The starting design is an 80-residue minibinder directed at a TPM domain-containing protein from Bacteroidota.

Target: MSKVEDFLTQKEEQEIVAAIRTAELNTSGEIRVHIEASSNNEDAFNRTLEVFHSLKMFETKQKNAVLIYVAVEDHQFVIYGDEGINKVVPTNFWDTTKDVMQNHFKKGAFKKGIVGGILKAGEELKTHFPWQTNDVDELSNEISKG

Starting design: MDINIVFKAPDGEELASQHMAINRDDISDEEVHRLMSAAFRLHREELRPYKGQTIPVEVTLRDGDEERVVEYPFLLTNER

Co-folded model of the target and the binder:
Amino acid sequence: MSKVEDFLTQKEEQEIVAAIRTAELNTSGEIRVHIEASSNNEDAFNRTLEVFHSLKMFETKQKNAVLIYVAVEDHQFVIYGDEGINKVVPTNFWDTTKDVMQNHFKKGAFKKGIVGGILKAGEELKTHFPWQTNDVDELSNEISKG
Amino acid sequence: MDINIVFKAPDGEELASQHMAINRDDISDEEVHRLMSAAFRLHREELRPYKGQTIPVEVTLRDGDEERVVEYPFLLTNER
Repeated sequence: MSKVEDFLTQKEEQEIVAAIRTAELNTSGEIRVHIEASSNNEDAFNRTLEVFHSLKMFETKQKNAVLIYVAVEDHQFVIYGDEGINKVVPTNFWDTTKDVMQNHFKKGAFKKGIVGGILKAGEELKTHFPWQTNDVDELSNEISKG
Repeated sequence: MDINIVFKAPDGEELASQHMAINRDDISDEEVHRLMSAAFRLHREELRPYKGQTIPVEVTLRDGDEERVVEYPFLLTNER
């Protein structure tokens, strides 16, 4: 079974973590990334919800956590925002973030796609969930790996 | 495409909802049913009063400017 380390170097993982930190400077939304080789015999939708729950991402006060799920071998990603986001944003809110990620994923540039998606998500969330000086990071910033 | 799922009470009240953005152009009926089951598990506490009942679930599938809305009767079963 392939490991994530077969697809991303340690430096690339550090760049992804740095992108999360940068994006979260602009928003009170919590952005997390889960990367695995494949969803195996589960579809990506089911796997995304399972990961969201296992990372306890439902515990943010504003219900504004975002999971970016990636199955690298499948060239698939899912962007899942919690209910606090869905209540206040338009249905096309994720369109630009999807386009940034997909344009890189089509070329096999997975790190660039993930970093671009993180940064765009942070920009888009800023309008609805601006960062404030009393904000507290409620979730770990580390990449989750399957 | 985007997938929005809304669990509704029989009187139309929204009980729970979720939204996903994915890098696919389409989704099969089988995949939608699996996603509804996974969403049910995530929102189990909000849906607990209706366990054992069949409720309407509204699924909205959006691909660019095109949108389809489909309503499914969904039985809220117990997990074992």

The binder's second strand lies along a target strand, with Ala21 hydrogen-bonded backbone to backbone with target Ile79. Binder Met20 rests among target Phe45, Thr48, Leu49, Val78 and Tyr80, and Asn23, in the following loop, bonds to the backbones of target His75 and Phe77. The binder's first helix covers the target helix bearing Phe45 and His53. All structures and outcomes here are computed by comparing predicted complexes, not measured.

## Round 1

Ala16Tyr/Met20Val/Asn23His is predicted to bind far worse than the parent sequence, here the starting design. The model cannot place this variant reliably. Losing Met20's hydrophobic reach or Asn23's hydrogen bonds could be responsible, but the edits cannot be separated.

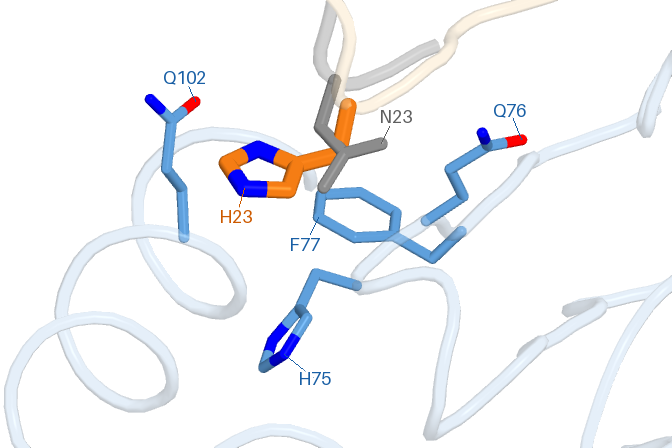
Asn23His beside target His75, Gln76, Phe77 and Gln102, with the old side chain gray, the new one orange and the target blue. In every panel, a dashed line is a polar contact in that particular model; the discussion ignores those that don't recur across predictions.

## Round 2

Ala21Gln/Ile22Ser/Leu35Tyr weakens the predicted interaction. Gln21 keeps the strand pairing and bonds to target Asp95, but stops packing on target Ile79, and binder Asp2 loses its salt bridge to target Lys98. New contacts from Ser22 and Tyr35 apparently do not compensate.

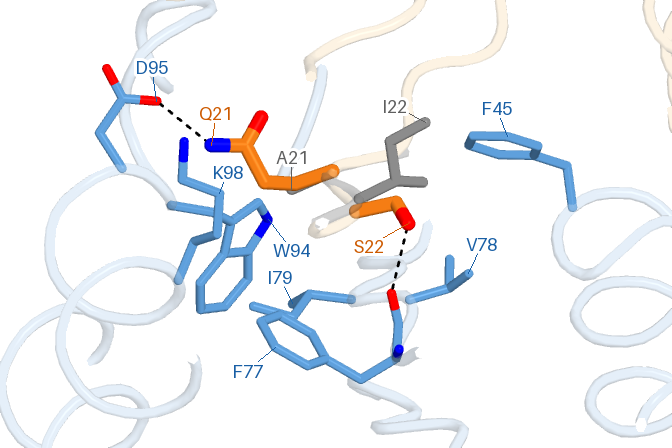
Ala21Gln/Ile22Ser near target Phe77, Val78, Ile79 and Asp95.

## Round 3

With Ile22Val/Arg34Ala/Arg41Thr, the design is expected to bind much like the parent sequence. Val22 still meets target Phe45 and Val78, and Arg41 had little contact to lose. Ala34 gives up a salt bridge to target Asp43, which therefore seems dispensable.

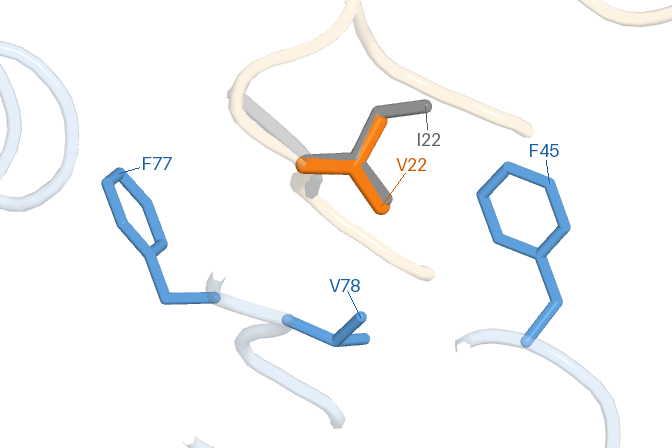
Ile22Val beside target Phe45, Phe77 and Val78.

## Round 4

Grafting Gln18Met/Ile27Phe onto the parent sequence leaves its modelled grip about the same. Met18 takes over the packing on target Leu49 and Tyr80, and Phe27 stays on target Phe45, so neither side chain finds a new partner.

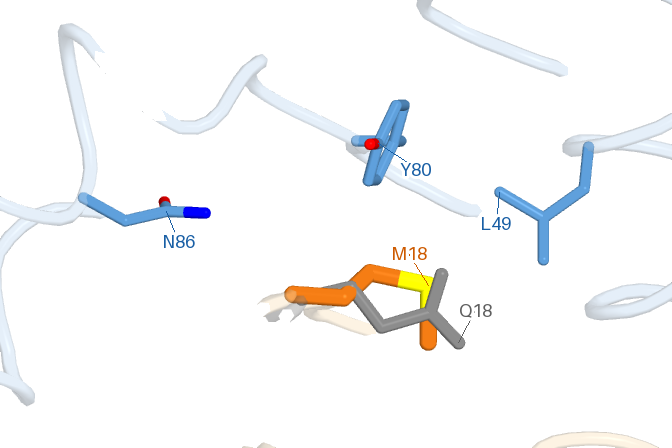
Gln18Met beside target Leu49, Tyr80 and Asn86.

## Round 5

Ile27Val/Glu31Pro/Arg34His is computed to be far worse than the parent sequence. Val27 retains target Phe45, but position 31 shifts from it to target Asp43. His34 drops a salt bridge that seemed dispensable in round 3, so a likelier cause is proline disturbing the first helix.

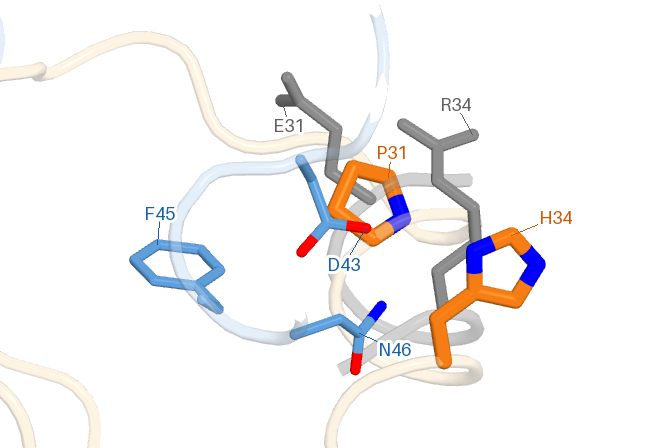
Glu31Pro/Arg34His near target Asp43, Phe45 and Asn46.

## Round 6

Ser17Ala/Met20Ile/Asn23Leu greatly weakens the predicted interaction, and no dependable binding arrangement emerges. As in round 1, a branched side chain replaces the long, flexible Met20 while Asn23 loses its amide, so either could be at fault.

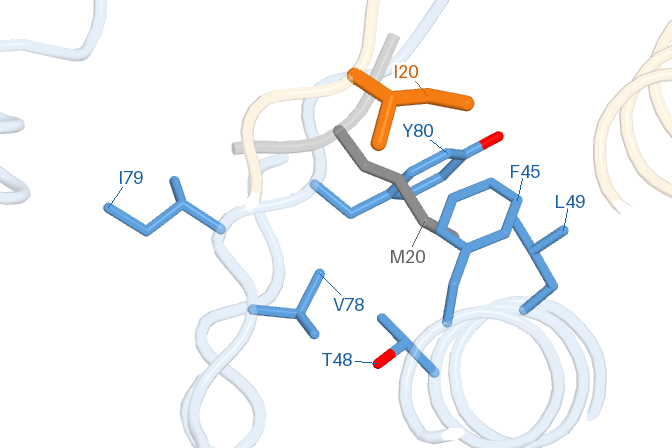
Met20Ile among target Phe45, Leu49, Val78 and Tyr80.

## Round 7

Swapping in His19Gln/Asn23Ser/Glu31Thr gives a weaker predicted binder. Ser23 still bonds to target Phe77 but is apparently too short for target His75 and Gln102. Gln19 finds target Asn86, Pro90 and Thr91, while Thr31 leaves target Phe45 and binder Met20 slips off target Thr48 and Leu49.

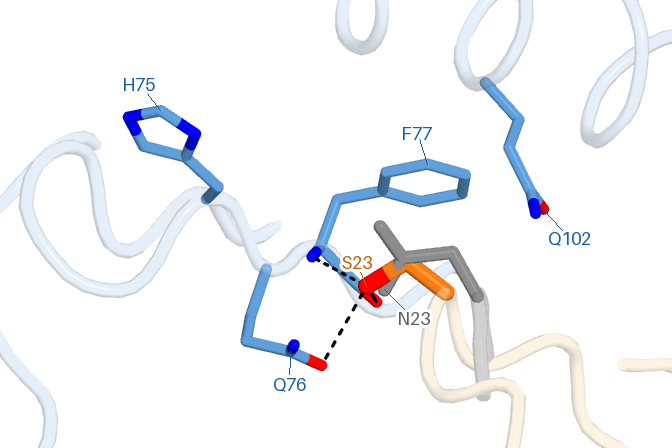
Asn23Ser beside target His75, Gln76, Phe77 and Gln102.

## Round 8

Adding Arg34Lys/Ala38Ser leaves the modelled grip essentially unchanged. Ser38 hydrogen-bonds to target Asn46, where alanine simply packed, and Lys34 only grazes target Asp43. Again, losing that salt bridge carries no evident cost.

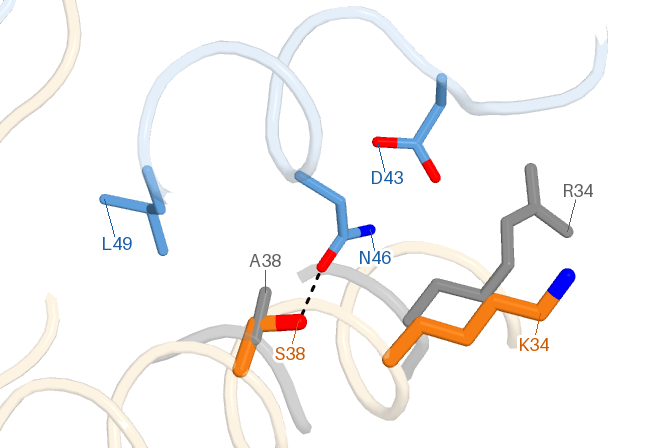
Ala38Ser/Arg34Lys near target Asp43, Asn46 and Leu49.

## Round 9

Ala16Asp/Glu46Arg is predicted to bind better and becomes the parent sequence. Glu46, on the first helix, sat near the like charge of target Glu83. Arg46 instead forms a salt bridge with target Asp82, bonds to the backbone of target Phe58 and packs against it and Lys63.

Asp16 approaches the same acidic patch, seemingly a poor match, yet neighboring Ser17 gains a backbone bond to target Glu83, and both Ser17 and Asn4 bond to target Asn86. Charge reversal and longer strand pairing may both contribute.

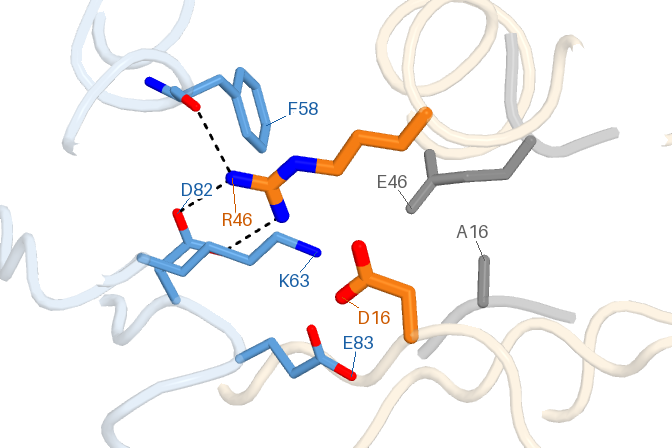
Glu46Arg/Ala16Asp near target Phe58, Lys63, Asp82 and Glu83.

## Round 10

Ala21Glu/Leu42Val sharply weakens the predicted interaction. Glu21 puts a negative charge near target Asp95 and, like Gln21 earlier, loses packing on target Ile79, suggesting that a small side chain fits best. Val42 trades target His53 for Phe52, and binder Ser17 loses its new backbone bond.

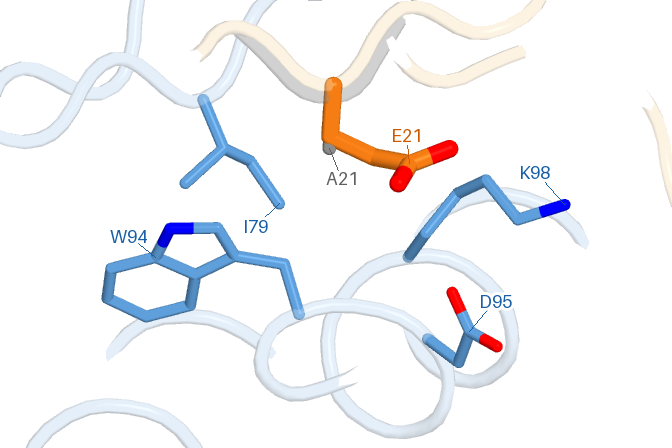
Ala21Glu beside target Ile79, Trp94, Asp95 and Lys98.

## Round 11

With Arg34Lys/Arg46Tyr, the design is expected to bind far more weakly. Tyr46 merely brushes target Lys63, abandoning target Asp82 and Phe58. Because Lys34 was tolerated in round 8, the loss of Arg46's charge and hydrogen bonding is the probable cause.

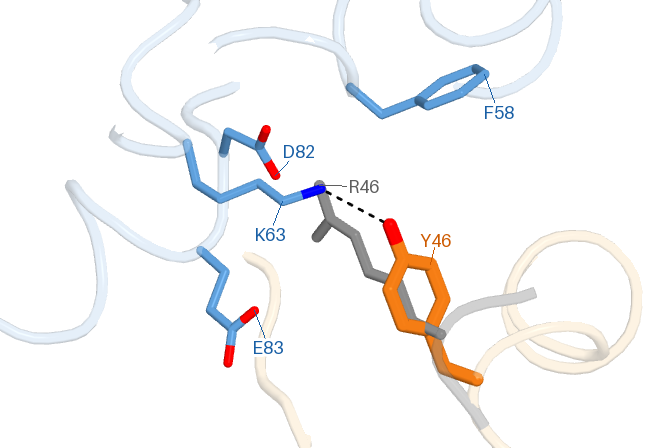
Arg46Tyr near target Phe58, Lys63, Asp82 and Glu83.

## Round 12

Grafting on Asp16Ile/Arg62Lys loosens the modelled grip. Ile16 has no lasting contact, and the bonds that binder Ser17 and Asn4 gained in round 9 disappear. On the third strand, Lys62 fails to keep arginine's salt bridge with target Asp95. Either loss could matter.

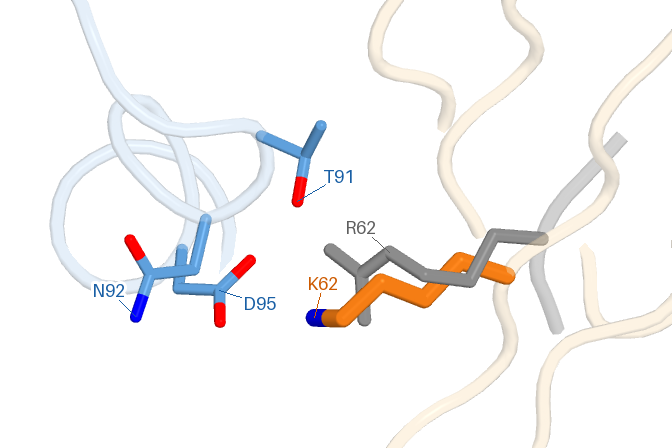
Arg62Lys beside target Thr91, Asn92 and Asp95.

## Round 13

Gln18Phe/Ala38Phe/Leu42Ala is computed to bind better and is carried forward as the parent sequence. Phe18 exchanges hydrogen bonds to target Tyr80 and Asp82 for packing on target Leu49 and Tyr80. Phe38 spreads across target Glu42, Asn46, Leu49 and Glu50, which alanine at most skimmed.

Ala42 keeps target Leu49 but releases His53, perhaps making room for the rings. More hydrophobic burial around Leu49 is a plausible explanation, though no edit is tested alone.

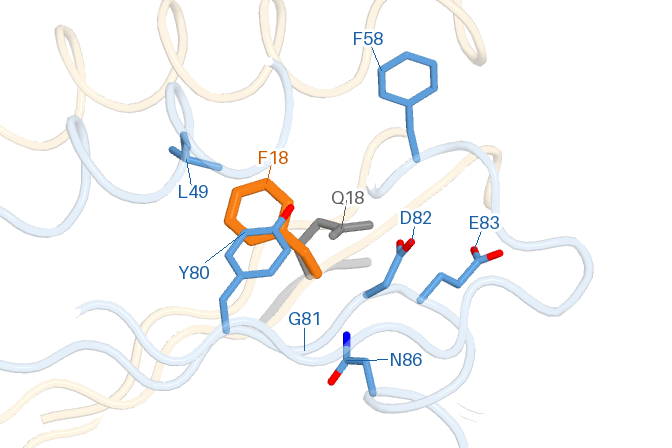
Gln18Phe near target Leu49, Tyr80 and Asp82.

## Round 14

Asn4Phe/Asn23Leu/Glu31Gln greatly weakens the predicted interaction. Leu23 keeps main-chain bonds, but its side chain cannot supply asparagine's hydrogen bonds, and those to target His75 and Gln102 vanish. Phe4 exchanges a bond to target Asn86 for packing on Thr91. Gln31 removes a like charge near target Asp43, evidently without offsetting these losses.

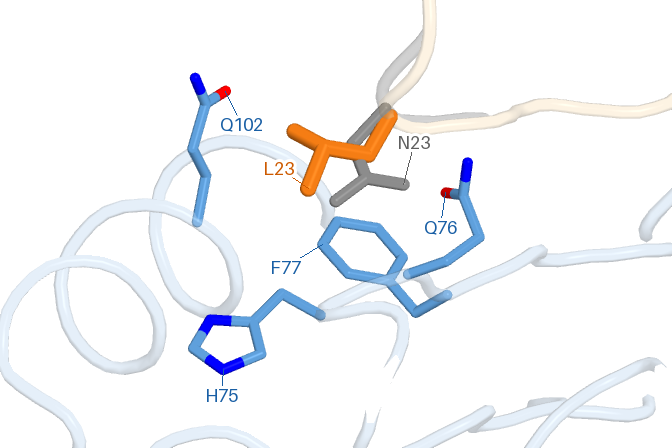
Asn23Leu beside target His75, Gln76, Phe77 and Gln102.

## Round 15

Swapping in His19Gln/Ile22Val/Ile27Leu yields a much weaker predicted binder. Val22 and Leu27 preserve their contacts with target Val78 and Phe45, respectively. Suspicion falls on Gln19, which moves to target Thr91, giving up histidine's packing on target Asn86 and Trp94 and its backbone pairing with Gly81.

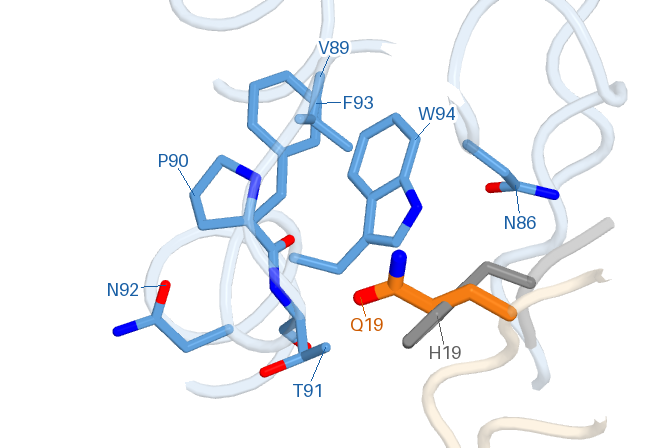
His19Gln near target Asn86, Thr91 and Trp94.

## Round 16

Adding Asp16Lys/Phe18Trp/Arg34Thr markedly loosens the modelled grip. Lys16 pairs with target Glu83 instead of Lys63, but as with Ile16, the bonds from binder Ser17 and Asn4 are lost. Trp18 keeps target Tyr80 but not Leu49, perhaps being too bulky, and Thr34 forfeits a salt bridge to target Glu42.

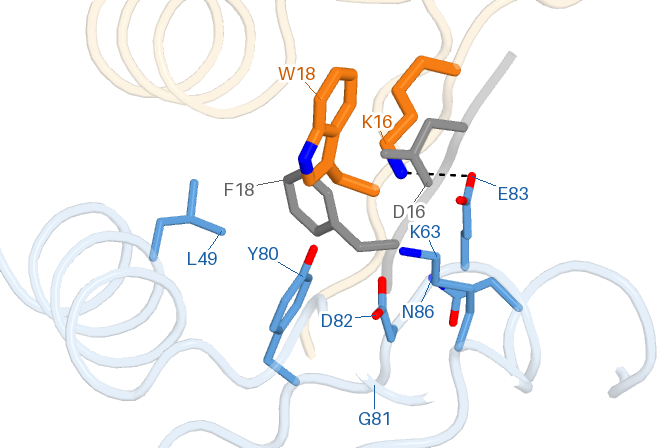
Phe18Trp/Asp16Lys near target Leu49, Lys63, Tyr80 and Glu83.

## Round 17

Leu35Ile/His43Leu/Glu45Tyr is predicted to be far worse than the parent sequence. Ile35 stays on target Phe45, but the other two helix positions disengage. His43 had packed on target Phe52 and bonded to Tyr80, while Glu45 had bonded to target His53 and packed on Phe58. Losing these polar anchors probably contributes.

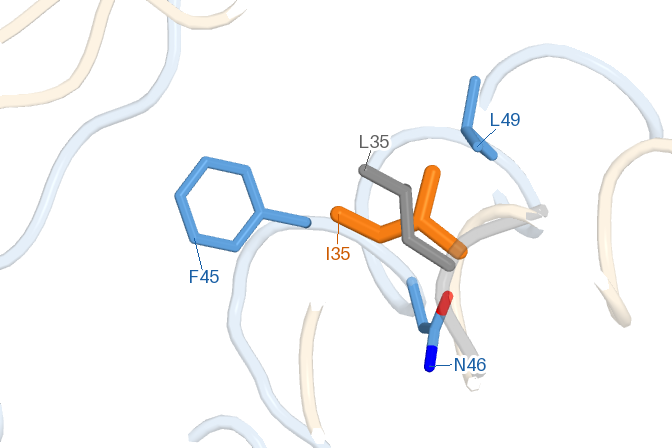
Leu35Ile beside target Phe45, Asn46 and Leu49.

## Round 18

His19Gln/Asn23Leu severely weakens the predicted interaction, leaving the binder's placement uncertain. Both edits appeared in earlier unfavorable rounds, and together they plausibly undo anchors on either side of the Met20 and Ala21 core.

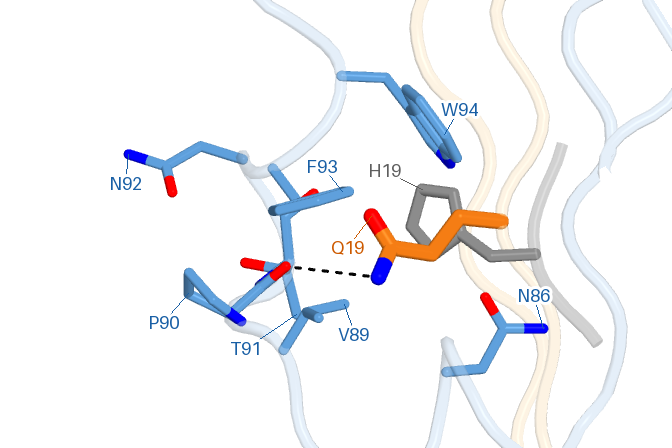
His19Gln near target Asn86, Pro90, Thr91 and Trp94.

## The final design and the target's preferences

The best design overall comes from round 13 and carries Ala16Asp/Gln18Phe/Ala38Phe/Leu42Ala/Glu46Arg. It is predicted to bind far better than the start, with a confidently modelled interface.

Final design: MDINIVFKAPDGEELDSFHMAINRDDISDEEVHRLMSFAFRAHRERLRPYKGQTIPVEVTLRDGDEERVVEYPFLLTNER

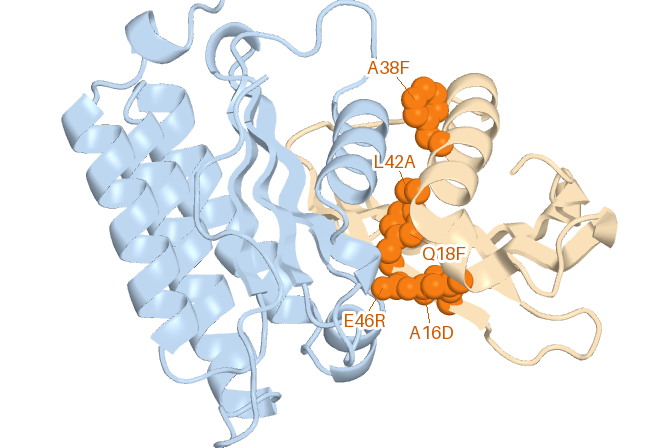
The whole final complex, with the target pale blue, the binder pale orange and side chains that differ from the start as orange spheres.

The predictions favor a binder strand paired with target Ile79, Gly81 and Glu83, carrying Asp16, His19 against target Trp94 and a small Ala21, followed by the hydrogen-bonding amide of Asn23. The target's hydrophobic patch of Phe45, Leu49, Val78 and Tyr80 suits a flexible Met20, with Phe18 and Phe38 around Leu49 and a small Ala42 alongside. On the binder helix, they favor polar His43 and Glu45 and a positive Arg46 facing target Asp82, whereas position 34 tolerated alanine or lysine in the starting design.

Although edits were always tested in groups, the predictions argue against replacing Asn23, branching at 20, long polar side chains at 21, glutamine at 19, tryptophan at 18, proline at 31 and tyrosine at 46.